The target is an ArnR1-like winged helix-turn-helix domain-containing protein from Nitrososphaerota, possibly just one domain of it. The site spans helices and neighboring strands, and the binder is a nanobody, numbered sequentially along its chain.

Target sequence: MRTRDKYDIFSDILKAAGRRNVGSTIAEVTKEASLNPEQAKELIIDMLEIGLLEFNKEKTLKTTTKGWQFVRIYENLSEFIPISSKIDHMSVGAI

Starting nanobody: EVQLVESGGGLVQPGGSLRLSCTASGMITFVLEMGWYRQAPGNQRELAATINYNGRTDYADSVKGRFTISRDKNTVYLQMNSLKPEDTAVYYCHLEGFSPYVEVLDYWGQGTQVTVSS

The two are predicted to dock like this:
């Protein structure tokens, strides 16, 4: 079981939602961000409310400009934290 | 299940005002959009005004400046000013929202008649 903090999950959702030019369905985002249905519902609603995601007339999710800014900021923070992420990868494979 | 209860329709003279309200009840996890569509006899149902979860509004060109949509939780209001005979129609409340099963569903009210006649 992979353990992620809340903002790891937000980043995964935003990347999944932004993968497709036309937007991504809730089912696609749920699968690609490795969520169960209850996590998907709760987190997607939270992210819609704070403006990281938007829901369009084609019934798909799109990552907003604010959402992409979140991903960039989190990646900068992850440069501080990637030692933990790289340790996880290195623990699985090399060490 | 979701029910939409409309009120506020009626007969009014040209230039008059009406305020429609619509309250949603039932199992809705999250309201994505609420609004009003209208249908005059012999016409297709058309958008009048909508408001989404972000407060973003959309109006038909024919009602801009005269109609104002607002929302408070599961209740949507339509303030209709400077009414014209062309506004005569059945006004249907519409709600788009998440069901408890992570589906996006559309719900419609039964409609309320607005008649603008001298």
């Amino acid at each position: 079981m992979r353990t992620r903090d809340k903002y790891d999950i937000f980043s995964d959702i935003l990347k999944a939602a932004g993968r497709r030019n036309v937007g991504s369905t809730i089912a696609e985002v749920t699968k690609e961000a490795s969520l169960n249905p209850e996590q998907a519902k709760e987190l997607i609603i939270d992210m819609l409310e704070i403006g990281l995601l938007e829901f369009n007339k084609e019934k798909t999710l799109k990552t907003t400009t604010k959402g992409w800014q979140f991903v960039r900021i989190y990646e900068n923070l992850s440069e501080f934290i990637p030692i933990s992420s790289k340790i996880d990868h290195m623990s699985v494979g090399a060490i | 299940e979701v029910q939409l209860v409309e009120s506020g329709g009626g007969l009014v003279q040209p230039g008059g005002s009406l305020r429609l309200s619509c309250t949603a009840s039932g199992m809705i996890t999250f309201v994505l959009e609420m609004g009003w569509y209208r249908q005059a006899p012999g016409n297709q149902r058309e958008l009048a005004a909508t408001i989404n979860y972000n407060g973003r509004t959309d109006y038909a060109d024919s009602v801009k400046g005269r109609f104002t949509i607002s929302r408070d939780k599961n209740t949507v209001y339509l303030q209709m000013n400077s009414l014209k005979p062309e506004d005569t129609a059945v006004y249907y409340c519409h709600l788009e929202g998440f069901s408890p099963y992570v589906e996006v569903l559309d719900y419609w009210g039964q409609g309320t008649q607005v008649t603008v006649s001298s």

All structures here are computer models, and every outcome is calculated from them rather than measured.

Do F30->Y, E96->D and P100->N cost us any binding, given a starting nanobody with no reliable pose or contacts? No, predicted binding improves, and this becomes the best design so far. Y30 in CDR1 lies against target I45 and E49, hydrogen-bonding to E49. In CDR3, D96 forms a salt bridge with target K59, and N100 grazes target K41. The new polar pairings may anchor the pose, though no mutation is tested alone.

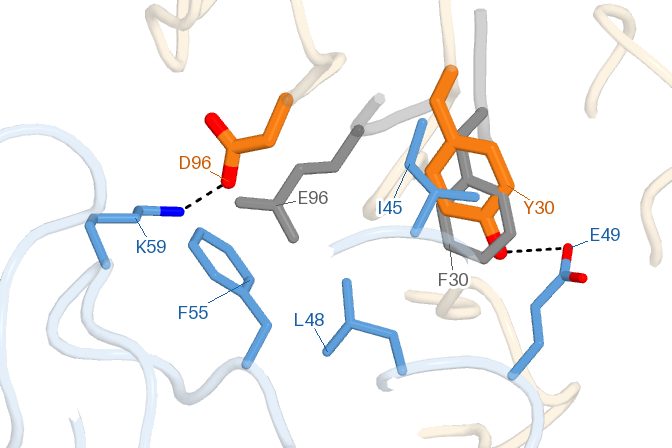
F30->Y and E96->D near target I45, E49 and K59, with old side chains gray, new ones orange and target residues blue. Throughout, dashed lines are the polar contacts of just the one model drawn; a bond that most other predictions lack is treated as absent in the text.

Can I order T29->V, F98->D and S99->V without losing binding, when T29 and S99 touch target K41 and F98 rests on target I26, I44 and I45? No, predicted binding drops sharply and the pose becomes uncertain, so we drop this mutant. Placing a charged aspartate among isoleucines is a plausible cause.

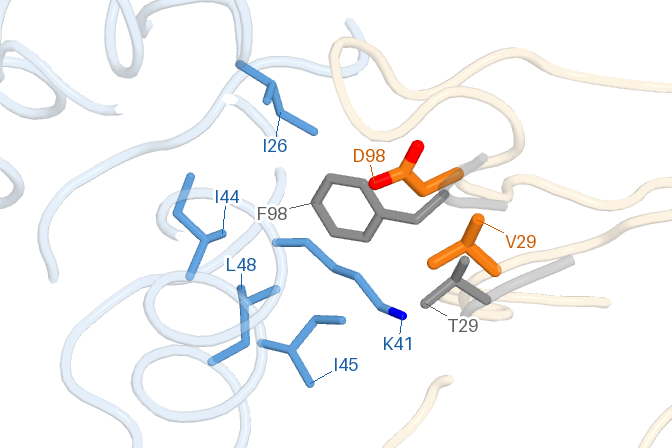
F98->D and T29->V near target I26, K41, I44 and I45.

How would T50->Y, Y53->L and V104->W change the interaction? In CDR2, T50 hydrogen-bonds to target K57, while Y53 meets target L48 and bonds to the F55 backbone. V104 in CDR3 touches target I26 and F55. The mutations are predicted to weaken it greatly and are discarded. No dependable pose emerges, perhaps because two large rings crowd spaces that suit small residues.

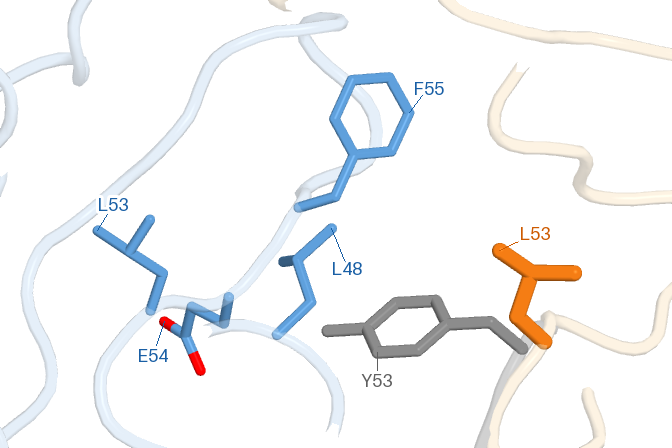
Y53->L, laid onto the earlier pose, near target L48, E54 and F55.

Do F98->L and V102->L cost us anything, with F98 on the target's isoleucines and V102 against target P37 and A40? No, predicted binding holds, but without a gain we keep the best design so far. L98 retains only target I26, while L102 reaches target I26, A40 and K41. Target K59 trades close packing with D96 for contact with V104. The longer residue at 102 may offset the smaller one at 98.

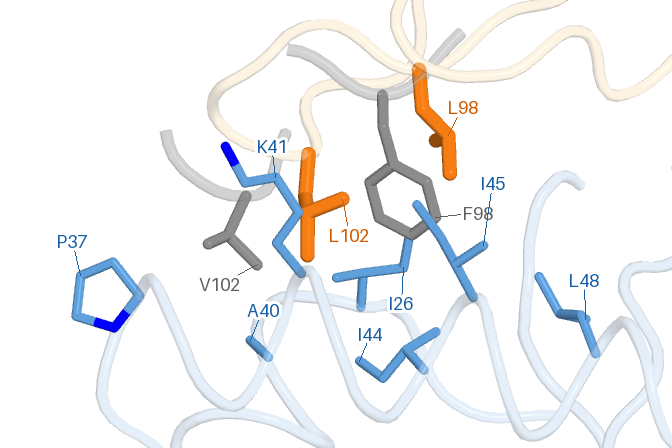
V102->L and F98->L near target I26, P37, A40 and K41.

Can I safely order D58->N with F98->L, giving up a CDR2 salt bridge to target K57 and the ring on the isoleucines? Yes, binding is expected to hold steady, though neither mutation is adopted. N58 has no lasting contact, L98 keeps only target I45, and V102 picks up target K41. Binder E33 and T50 also lose their bonds to K57, suggesting that this lysine contributes little.

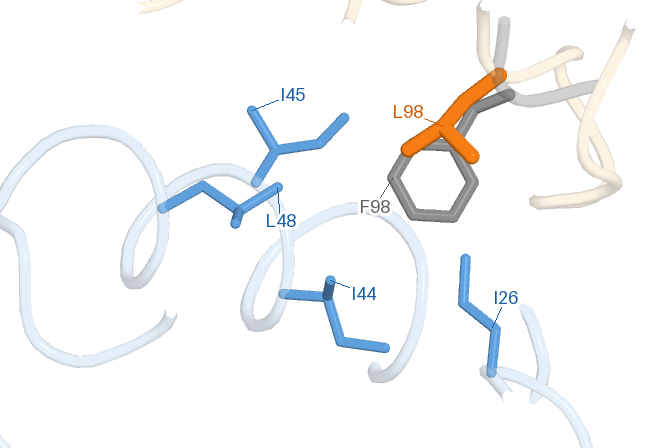
F98->L near target I26, I44 and I45.

How would Y30->G, Y53->F and F98->S change things, given that Y30 holds target I45 and E49, Y53 meets target L48 and F55, and F98 covers the isoleucines? They would weaken modelled binding severely, so we leave them behind. The pose is no longer trustworthy, probably because removing two rings strips away much of the hydrophobic contact.

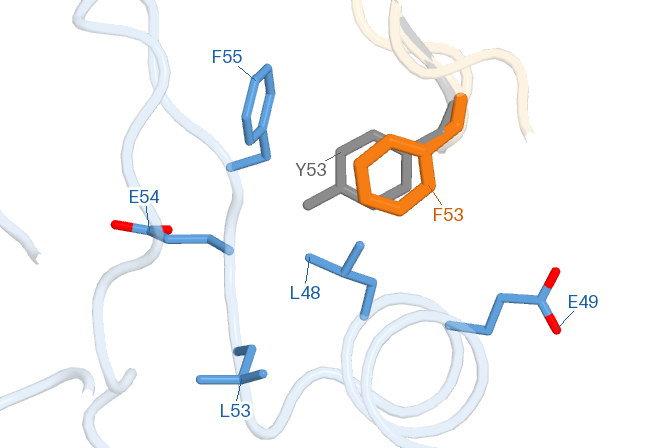
Y53->F, laid onto the earlier pose, near target L48, E54 and F55.

Is there a cost to T29->F, L32->N and V104->T, where T29 touches target K41 and both L32 and V104 lean on target F55? Yes, a large predicted one, and the mutant is rejected. It finds no settled pose. Polar side chains at 32 and 104 may be poor partners for the F55 ring, although the added bulk at 29 could also matter.

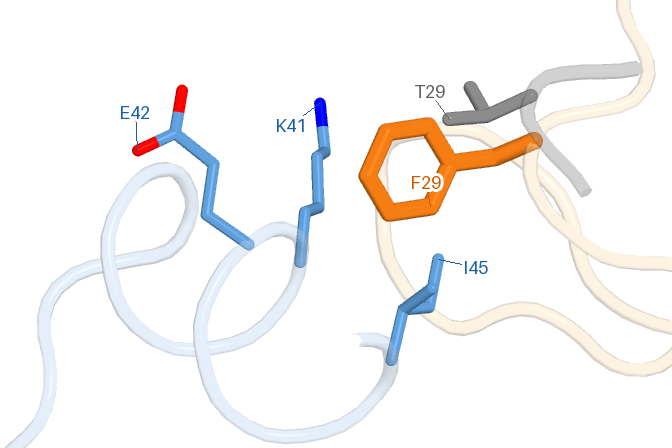
T29->F near target K41, E42 and I45.

Can I order Y30->F and Y53->F without worry, when these tyrosines hydrogen-bond to target E49 and the target F55 backbone, respectively? No, predicted binding falls steeply, and both tyrosines stay. The model cannot place this mutant with confidence. Since only the hydroxyls are removed, at least one probably helps while its ring is present.

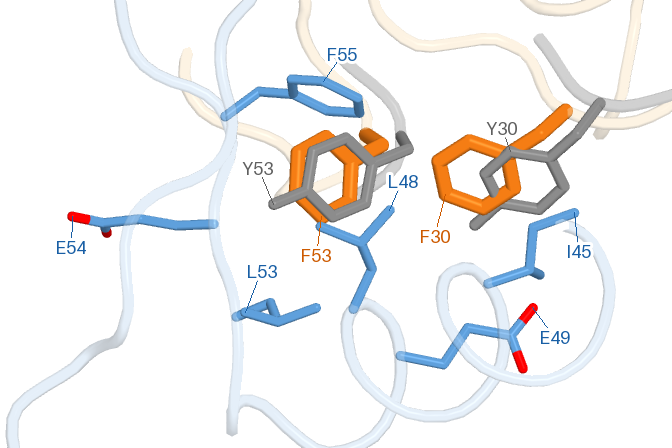
Y53->F and Y30->F near target I45, L48, E49 and F55.

How would Y53->I alone change the interaction, replacing the ring beside target L48 and its bond to the F55 backbone? It likely wouldn't change the predicted strength, so we stay with the best design so far. The pose shifts, and I53 meets target E49. Binder N54 bonds to the target L48 backbone, F98 swaps target I44 for K41, Y101 reaches target E38, and Y30 loses E49. The new contacts apparently compensate, so tyrosine is not essential at 53.

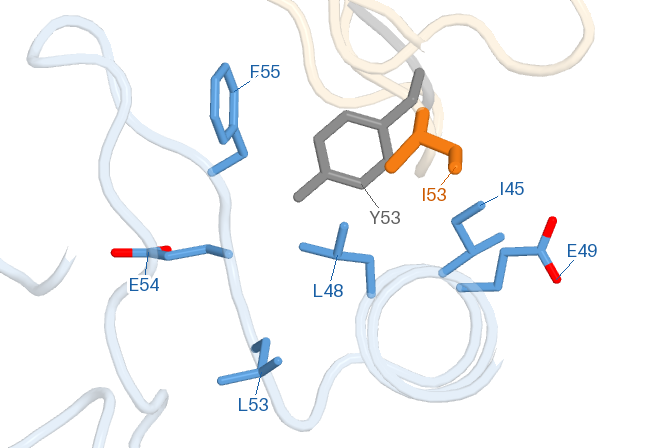
Y53->I near target L48, E49 and F55.

Do L32->Y, D58->W and H94->W cost us binding, where L32 touches target F55, D58 pairs with target K57 and H94 brushes target K59? Yes, the computed loss is large, and we discard them. No convincing pose remains, possibly because three bulkier side chains cannot all fit against the target's strands.

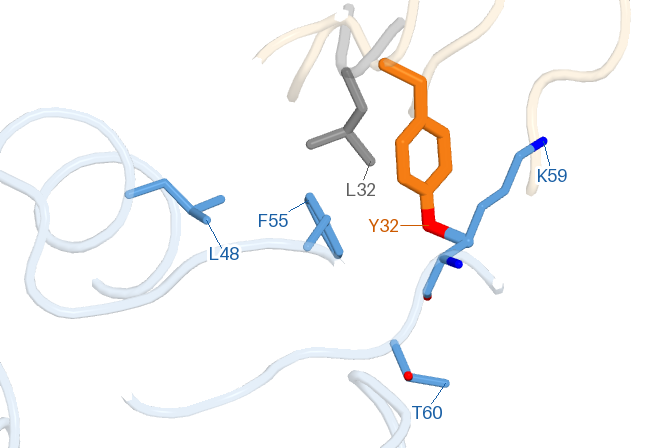
L32->Y near target L48, F55 and K59.

Can I order L32->S, T50->H and D58->E without losing binding, with L32 on target F55 and the other two bonded to target K57? No, predicted binding drops heavily and the pose is unresolved, so these are set aside too. Because the K57 bonds proved dispensable earlier, suspicion falls on the lost leucine or a poorly fitting histidine.

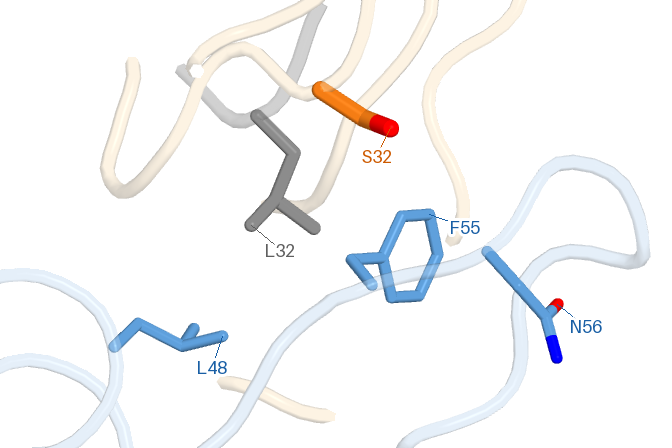
L32->S near target L48, F55 and N56.

How would T29->S, L32->Q and F98->Y affect the interaction, where the present residues touch target K41, F55 and the isoleucines, respectively? They are predicted to weaken it greatly and are not kept. No stable placement emerges. Every mutant lacking L32 has fared badly, hinting that target F55 favors leucine there, though it is never changed alone.

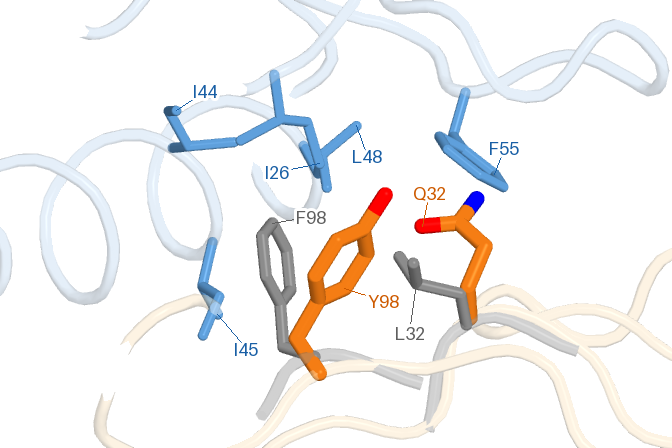
F98->Y and L32->Q, laid onto the earlier pose, near target I26, I44, I45 and F55.

Do Y30->I and F98->Y cost us anything, with Y30 on target I45 and E49 and F98 on target I26, I44 and I45? Yes, much of the predicted binding goes, along with any clear pose, and we drop the pair. Isoleucine offers neither the ring nor the hydroxyl of Y30, which may explain it, but this mutant cannot separate the two mutations.

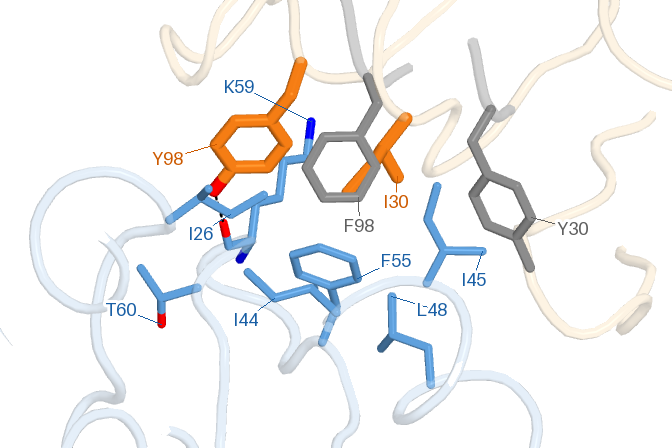
F98->Y and Y30->I near target I26, I44, I45 and F55.

Can I safely order F98->Y with S99->G, where F98 covers the isoleucines and S99 only skims target K41? Yes, binding is expected to improve, making this the best design so far. Y98 keeps all the isoleucines, adds target K41 and hydrogen-bonds to its backbone. The G99 backbone and N100 also bond to K41, while V102 moves from target A40 to A27. Glycine may let the loop settle closer. Tyrosine can evidently fit at 98, so its earlier failures probably reflect the accompanying mutations.

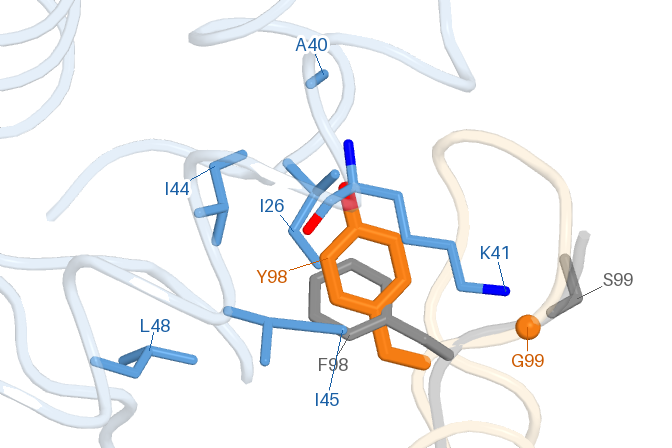
F98->Y and S99->G near target I26, K41, I44 and I45.

How would G97->V change the interaction, at a CDR3 position with no lasting target contact? It would greatly strengthen predicted binding, and it joins the best design so far. V97 makes no lasting contact either, and N100 loses its bond to target K41, so contacts don't explain the gain. Valine may stiffen the loop in a useful shape.

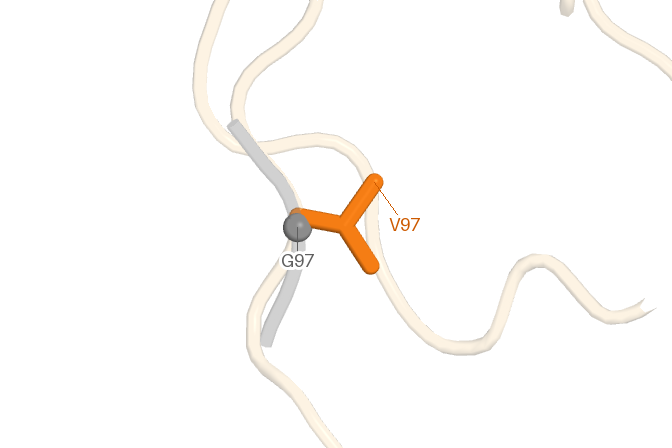
G97->V, with no target residue close enough to be drawn.

Do T29->G, E33->A and Y53->S cost us binding? At this stage T29 hydrogen-bonds to target K41, E33 forms a salt bridge with target K57, and Y53 touches target L48 and F55, bonding to the latter's backbone. No, predicted binding improves, and we keep all three. G29 has no steady contact, A33 meets target F55, and S53 just brushes L48. Binder N52 now bonds to the F55 backbone, N54 reaches target E54 and Y30 adds L48, while V102 loses a backbone bond to target A27. Together, the smaller side chains may let their neighbors approach more closely.

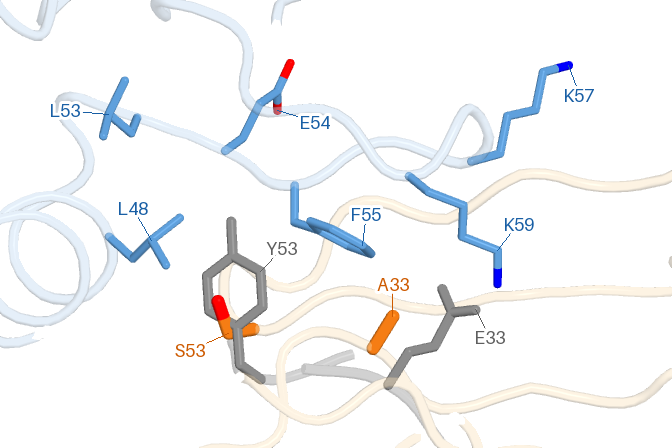
Y53->S and E33->A near target L48, E54, F55 and K57.

That mutant is the best overall, with a confidently modelled interface and far better predicted binding than the start.

Final nanobody: EVQLVESGGGLVQPGGSLRLSCTASGMIGYVLAMGWYRQAPGNQRELAATINSNGRTDYADSVKGRFTISRDKNTVYLQMNSLKPEDTAVYYCHLDVYGNYVEVLDYWGQGTQVTVSS

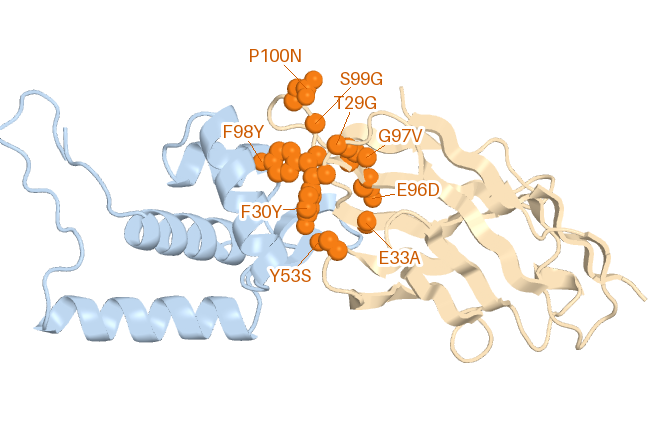
The final complex, with the target pale blue, the binder pale orange and side chains that differ from the start as orange spheres.

So what does this target want from a binder? On its helices, the predictions favor tyrosine at binder position 30, against target I45, L48 and E49, and at 98, across target I26, I44 and I45 with a bond to the K41 backbone. They favor glycine at 99 alongside that tyrosine, and valine at 97 despite its lack of contact. Binder Y101 and V102 add hydrophobic cover around target P37.

On the strands, they favor modest nonpolar side chains at binder positions 32, 33 and 104 around target F55. Binder N52 and N54 supply hydrogen bonds to the target backbone, while D96 and R56 pair with target K59 and E54, respectively. Salt bridges to target K57 appear optional, and binder positions 29 and 53 can be small.

The predictions argue against replacing binder Y30 or L32, putting a small polar or charged residue at 98, or adding several bulky rings at once, although each warning rests on mutants carrying more than one change.